# A minibinder against a clostridial AAA domain-containing protein

A lone tryptophan marks the binding site on this target, an AAA domain-containing protein from Clostridia. The binder has 94 residues and meets the site mainly through its second and third helices and an early loop. All structures and binding effects described here are computed predictions, not experimental measurements.

Target sequence: MKKNLKIAVVGNCAAGKTTLVKGLNERGYLKAYNVPQEHSVVKKLWQRYNPDILIYLQCSLEVAKRRRPTISWGEERLIQQRSKLEDAFLNKDIFIDTDNLSIEEVLEIAIKGIERIDKNDNS

Starting binder: LLDLLARLRRRPYPPGEFSPDNLLRSFEYLLRNGADDEAAVARSRRKVRRYARYYASRPGAGEIREFLRQAQEALSSPASLEAVRARYLRRVAQ

Every mutation is in the binder. Each mutant is made from, and compared with, the reference: the best design so far.

## The binder's helical face

What happens on changing arginine 43 to asparagine and tyrosine 54 to asparagine? Arg43 rests against target Trp46 and Gln47, while Tyr54's backbone hydrogen-bonds to target Asn120.

Prediction: The mutant is far inferior by the score, and no reliable complex emerges. The smaller side chains may cover too little surface, but neither mutation is isolated.

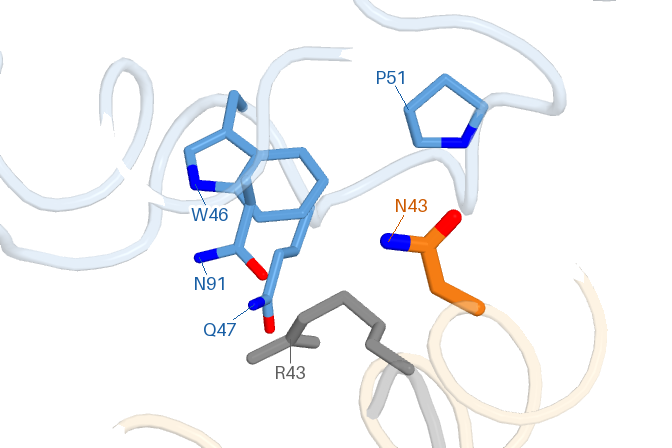
Arginine 43 to asparagine, with the old side chain gray, the new one orange, and target Trp46, Gln47, Pro51 and Asn91 blue. Only one of the repeated predictions is pictured each time, with dashes for its possible hydrogen bonds; the description keeps to bonds found in a majority of the models.

What about serine 26 to leucine with arginine 50 to valine? Ser26 grazes target Leu90. Arg50 forms salt bridges with target Asp93 and Asp121, hydrogen-bonds to the Asp52 backbone and lies against Ile117.

Prediction: Predicted binding is much weaker, with no dependable placement. Valine cannot pair with aspartates, a likely cost, though leucine may contribute.

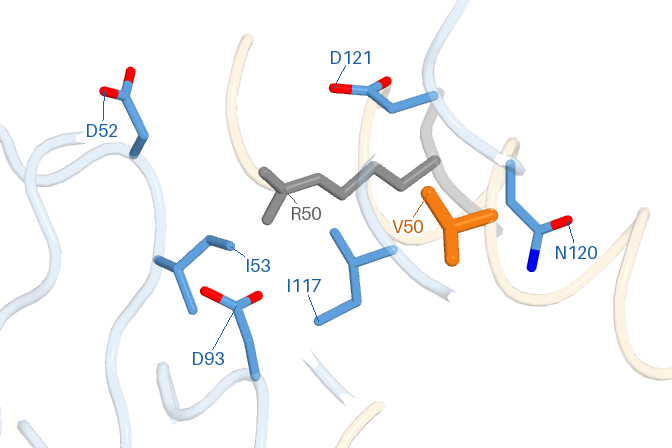
Arginine 50 to valine, near target Asp52, Asp93, Ile117 and Asp121.

## The binder's early loop

How does glutamate 17 to valine fare? Glu17 makes a salt bridge with target Arg116.

Prediction: Predicted binding is improved, and Val17 enters the reference. It sits against target Ile117, suggesting that a compact nonpolar contact is worth more here than the charge pair. Binder Asn22 and Tyr54 gain hydrogen bonds to target Lys92 and Arg116, respectively.

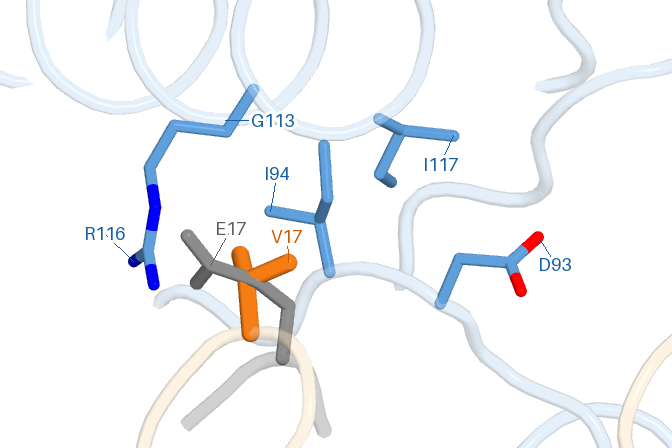
Glutamate 17 to valine, beside target Ile94, Arg116 and Ile117.

What follows from phenylalanine 18 to glycine? Phe18 lies against target Ile117 and Asn120.

Prediction: Predicted binding is greatly reduced, and the binder's position becomes uncertain. Glycine removes the ring and probably loosens the loop.

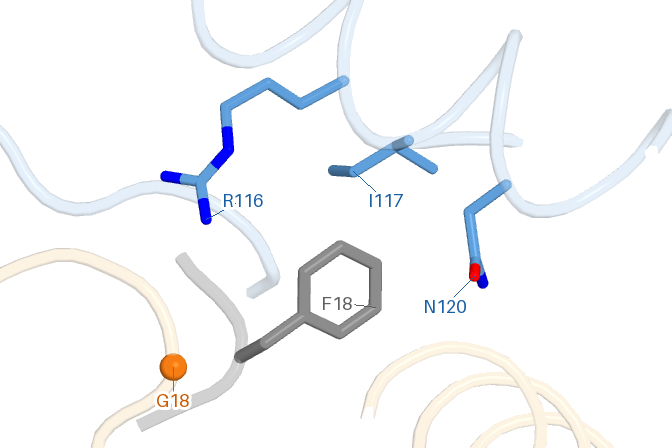
Phenylalanine 18 to glycine, overlaid on the reference pose, with target Arg116, Ile117 and Asn120.

And valine 17 to tyrosine with lysine 47 to isoleucine? Val17 contacts target Ile117, while Lys47 only brushes target Leu90, Asn91 and Lys92.

Prediction: This pair is far inferior by the score and yields no trustworthy pose. Tyrosine may crowd the loop, or isoleucine may suit its polar surroundings poorly.

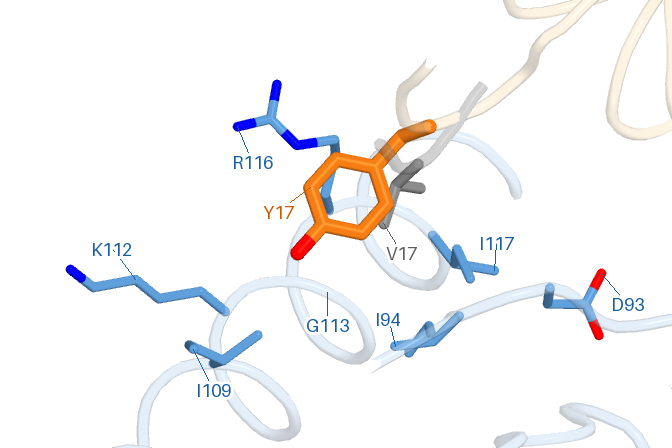
Valine 17 to tyrosine, among target Ile94, Gly113, Arg116 and Ile117.

## Around target Trp46, Leu90 and Asn120

What comes of arginine 25 to isoleucine plus arginine 43 to histidine? Arg25 skims target Leu90. Arg43 now leans on target Trp46 and Pro51, hydrogen-bonding to the latter's backbone.

Prediction: Predicted binding is stronger, and both mutations are kept. His43 contacts target Trp46 and Asn91, bonding to the Asn91 backbone, as binder Lys47 now does too. Ile25 scarcely reaches target Leu90. Neither mutation can be credited alone.

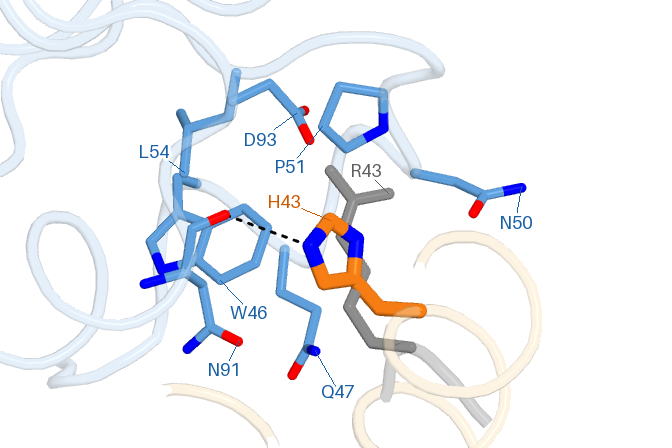
Arginine 43 to histidine, with target Trp46, Pro51 and Asn91.

What does phenylalanine 18 to tyrosine do? The ring currently touches target Arg116, Ile117 and Asn120.

Prediction: Predicted binding is weaker, so Phe18 stays. Tyr18 gains a hydrogen bond to target Asn120 but loses contact with Arg116. The hydroxyl may shift the ring from its preferred seat.

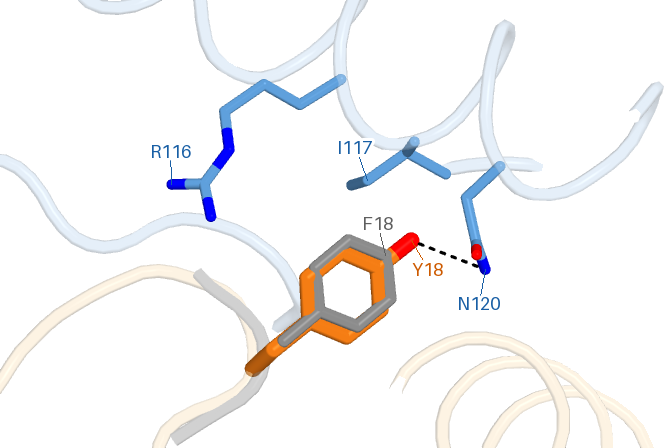
Phenylalanine 18 to tyrosine, beside target Arg116, Ile117 and Asn120.

How does isoleucine 25 to asparagine compare? Ile25 has only glancing contact with target Leu90.

Prediction: The mutant is superior by the score and becomes the reference. Asn25 settles against target Leu90, while binder Ser26 gains a backbone-to-backbone hydrogen bond with that leucine and a bond to target Asn91. A short polar residue may let the second helix sit closer.

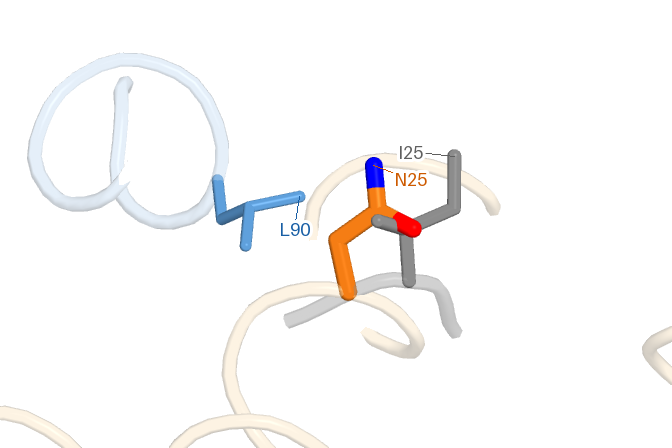
Isoleucine 25 to asparagine, next to target Leu90.

What if arginine 53 to serine accompanies tyrosine 54 to aspartate? Both old residues lie against target Asn120. Arg53 hydrogen-bonds to the target backbone at Asn120 and Ser123, and Tyr54 to target Arg116.

Prediction: Predicted binding is sharply reduced, with no convincing bound arrangement. Losing the ring and adding negative charge near target Asp121 are plausible causes.

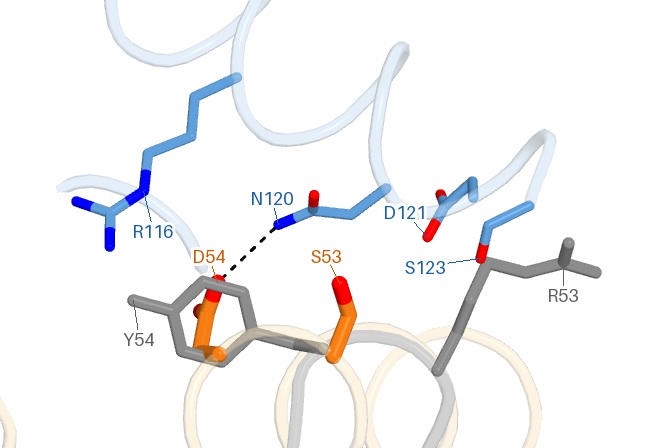
Arginine 53 to serine and tyrosine 54 to aspartate, with target Arg116, Asn120, Asp121 and Ser123.

Where does asparagine 25 to aspartate lead? Asn25 rests on target Leu90.

Prediction: Predicted binding is about unchanged, and Asn25 stays. Aspartate keeps the same contact, so size may matter more here than the amide group.

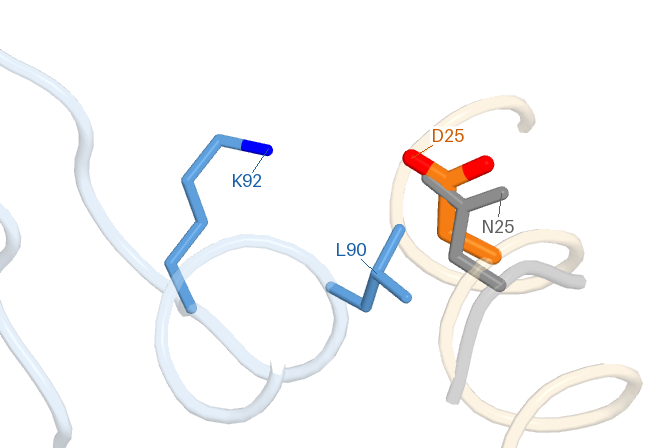
Asparagine 25 to aspartate, near target Leu90 and Lys92.

What about phenylalanine 18 to proline with lysine 47 to arginine? Phe18 covers target Arg116, Ile117 and Asn120. Lys47 now pairs with target Asp93 and bonds to the backbone of Asn91 and Lys92.

Prediction: By the score, this mutant is far inferior, and its placement is unreliable. Arginine preserves the charge, so the missing ring is the likelier cause, as the glycine mutant suggests.

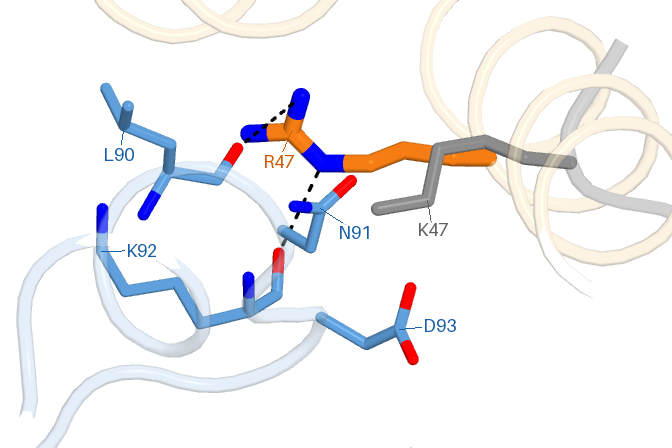
Lysine 47 to arginine, beside target Leu90, Asn91, Lys92 and Asp93.

How do asparagine 33 to glutamate and alanine 40 to methionine fare together? Asn33 just reaches target Lys44, and Ala40 grazes target Gln47.

Prediction: Predicted binding is improved, and both are carried forward. Met40 lies against target Trp46, while Glu33 finds no lasting partner. Flexible, nonpolar methionine suits an indole ring and may explain the gain, though it is not tested alone.

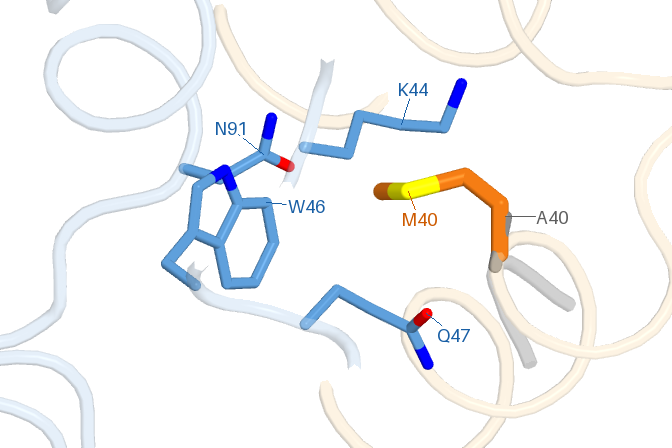
Alanine 40 to methionine, with target Lys44, Trp46 and Gln47.

What does histidine 43 to arginine do in this setting? His43 contacts target Trp46.

Prediction: The two designs are about level by the score, so His43 remains. Arginine keeps that contact, bonds to the target backbone at Pro51 and Asn91, and pairs with target Asp93. The cost of ordering and desolvating a long charged side chain may offset these additions.

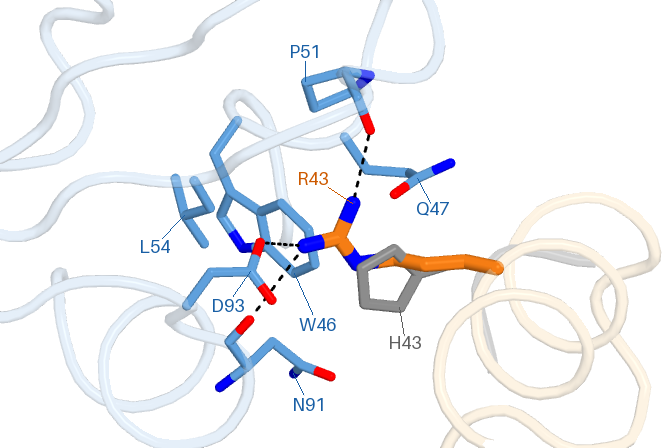
Histidine 43 to arginine, among target Trp46, Pro51, Asn91 and Asp93.

What results from asparagine 25 to arginine with alanine 39 to arginine? Asn25 touches target Leu90, and Ala39's backbone hydrogen-bonds to target Gln47.

Prediction: Predicted binding is much weaker. Arg39 keeps the backbone bond and leans on target Gln47, but Arg25 has no stable contact, and binder Ser26 loses its bonds to target Leu90 and Asn91. Disturbed seating of the second helix seems the likelier cause.

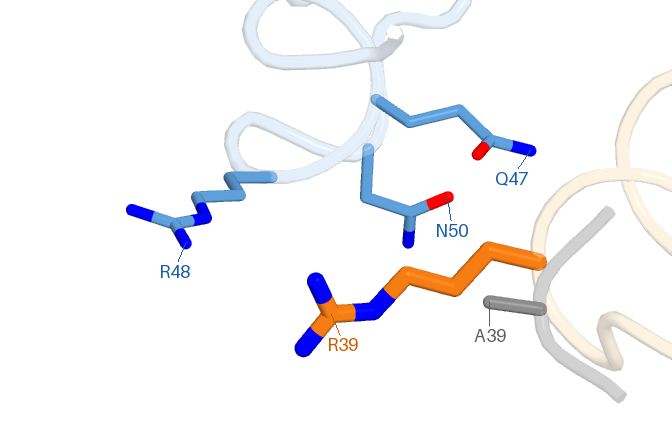
Alanine 39 to arginine, near target Gln47, Arg48 and Asn50.

And asparagine 22 to tryptophan with serine 26 to tyrosine? Asn22 hydrogen-bonds to target Lys92, and Ser26 to target Leu90 and Asn91.

Prediction: The result is far inferior by the score. Trp22 spreads over target Lys92, Asp93 and Phe95, and Tyr26 meets target Asn91, but both positions lose their hydrogen bonds. Binder Asn25 and Met40 also lose packing, suggesting that the rings prop the surfaces apart.

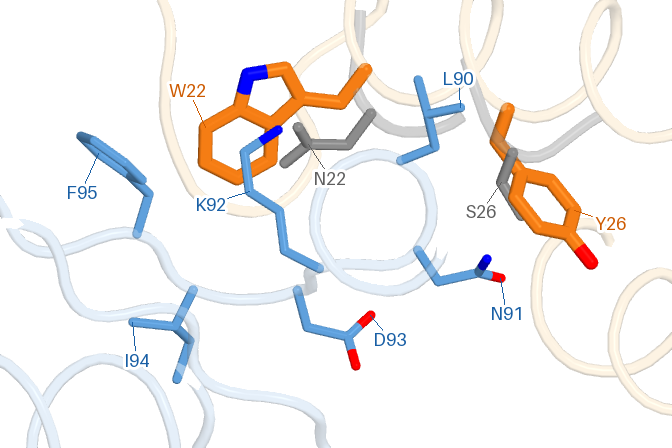
Asparagine 22 to tryptophan and serine 26 to tyrosine, along target Leu90 through Phe95.

## The target's acidic patch and C-terminus

What happens with arginine 50 to methionine? Arg50 bridges target Asp93 and Asp121, bonds to the Asp52 backbone and touches Ile117.

Prediction: Predicted binding is greatly reduced. Met50 contacts target Ile117 and Asp121, but the salt bridges and the bond to Asp52 disappear. Length without positive charge appears insufficient for this acidic patch.

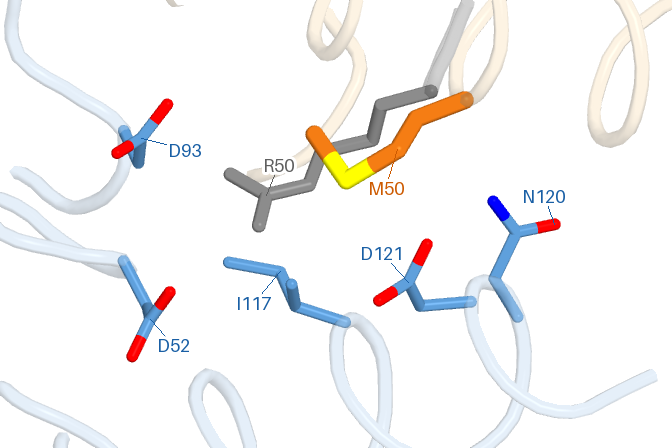
Arginine 50 to methionine, with target Asp52, Asp93, Ile117 and Asp121.

How does asparagine 25 to arginine combine with arginine 50 to tryptophan? Asn25 meets target Leu90, while Arg50 engages the target's aspartates.

Prediction: Here predicted binding is far weaker. Arg25 maintains contact with target Leu90. Trp50 covers target Asp93, Ile117, Asn120 and Asp121 and hydrogen-bonds to Asp121. The lost salt bridges probably matter, although Arg25 may share the blame.

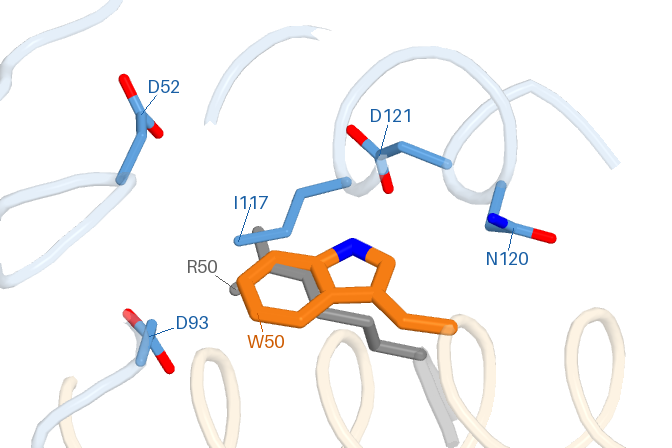
Arginine 50 to tryptophan, among target Asp93, Ile117, Asn120 and Asp121.

What is the effect of arginine 53 to threonine? Arg53 lies against target Asn120 and Asp121 and bonds to the backbone of Asn120 and Ser123.

Prediction: Predicted binding is essentially unchanged, and the reference keeps Arg53. Thr53 retains only packing against target Asn120, so bonds near the chain's end may be worth little. This also points to position 54 as the likelier problem in the earlier serine and aspartate pair.

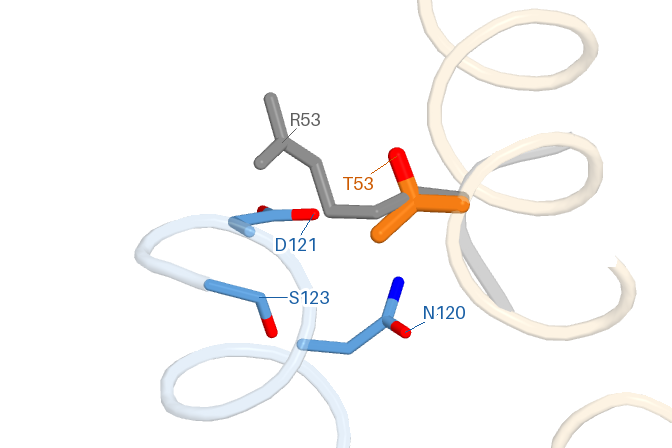
Arginine 53 to threonine, beside target Asn120, Asp121 and Ser123.

## The whole interface

The best design carries glutamate 17 to valine, arginine 25 to asparagine, asparagine 33 to glutamate, alanine 40 to methionine and arginine 43 to histidine. It is far superior to the start by the score, and its interface is modelled with confidence.

Final binder: LLDLLARLRRRPYPPGVFSPDNLLNSFEYLLREGADDEAMVAHSRRKVRRYARYYASRPGAGEIREFLRQAQEALSSPASLEAVRARYLRRVAQ

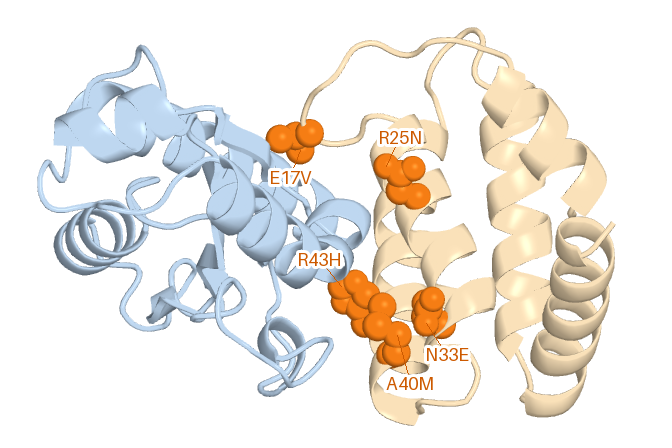
The final complex, with the target pale blue, the binder pale orange and side chains that differ from the start as orange spheres.

The predictions favor a binder anchored by Arg50, whose charge meets target Asp93 and Asp121, and by Phe18, whose ring covers target Ile117 and Asn120. Beside that ring, a compact nonpolar residue suits position 17. Binder position 25 does best with a short polar side chain, asparagine or aspartate, against target Leu90.

Paired mutations give less direct support for binder Met40 against target Trp46, for small hydrogen-bonding residues at positions 22 and 26, and for keeping Lys47 and Tyr54. Binder position 43 accepts histidine or arginine, and position 53 arginine or threonine.

The predictions argue against neutralizing binder Arg50, removing or hydroxylating the Phe18 ring and, more tentatively, placing bulky residues at binder positions 17, 22, 25 and 26.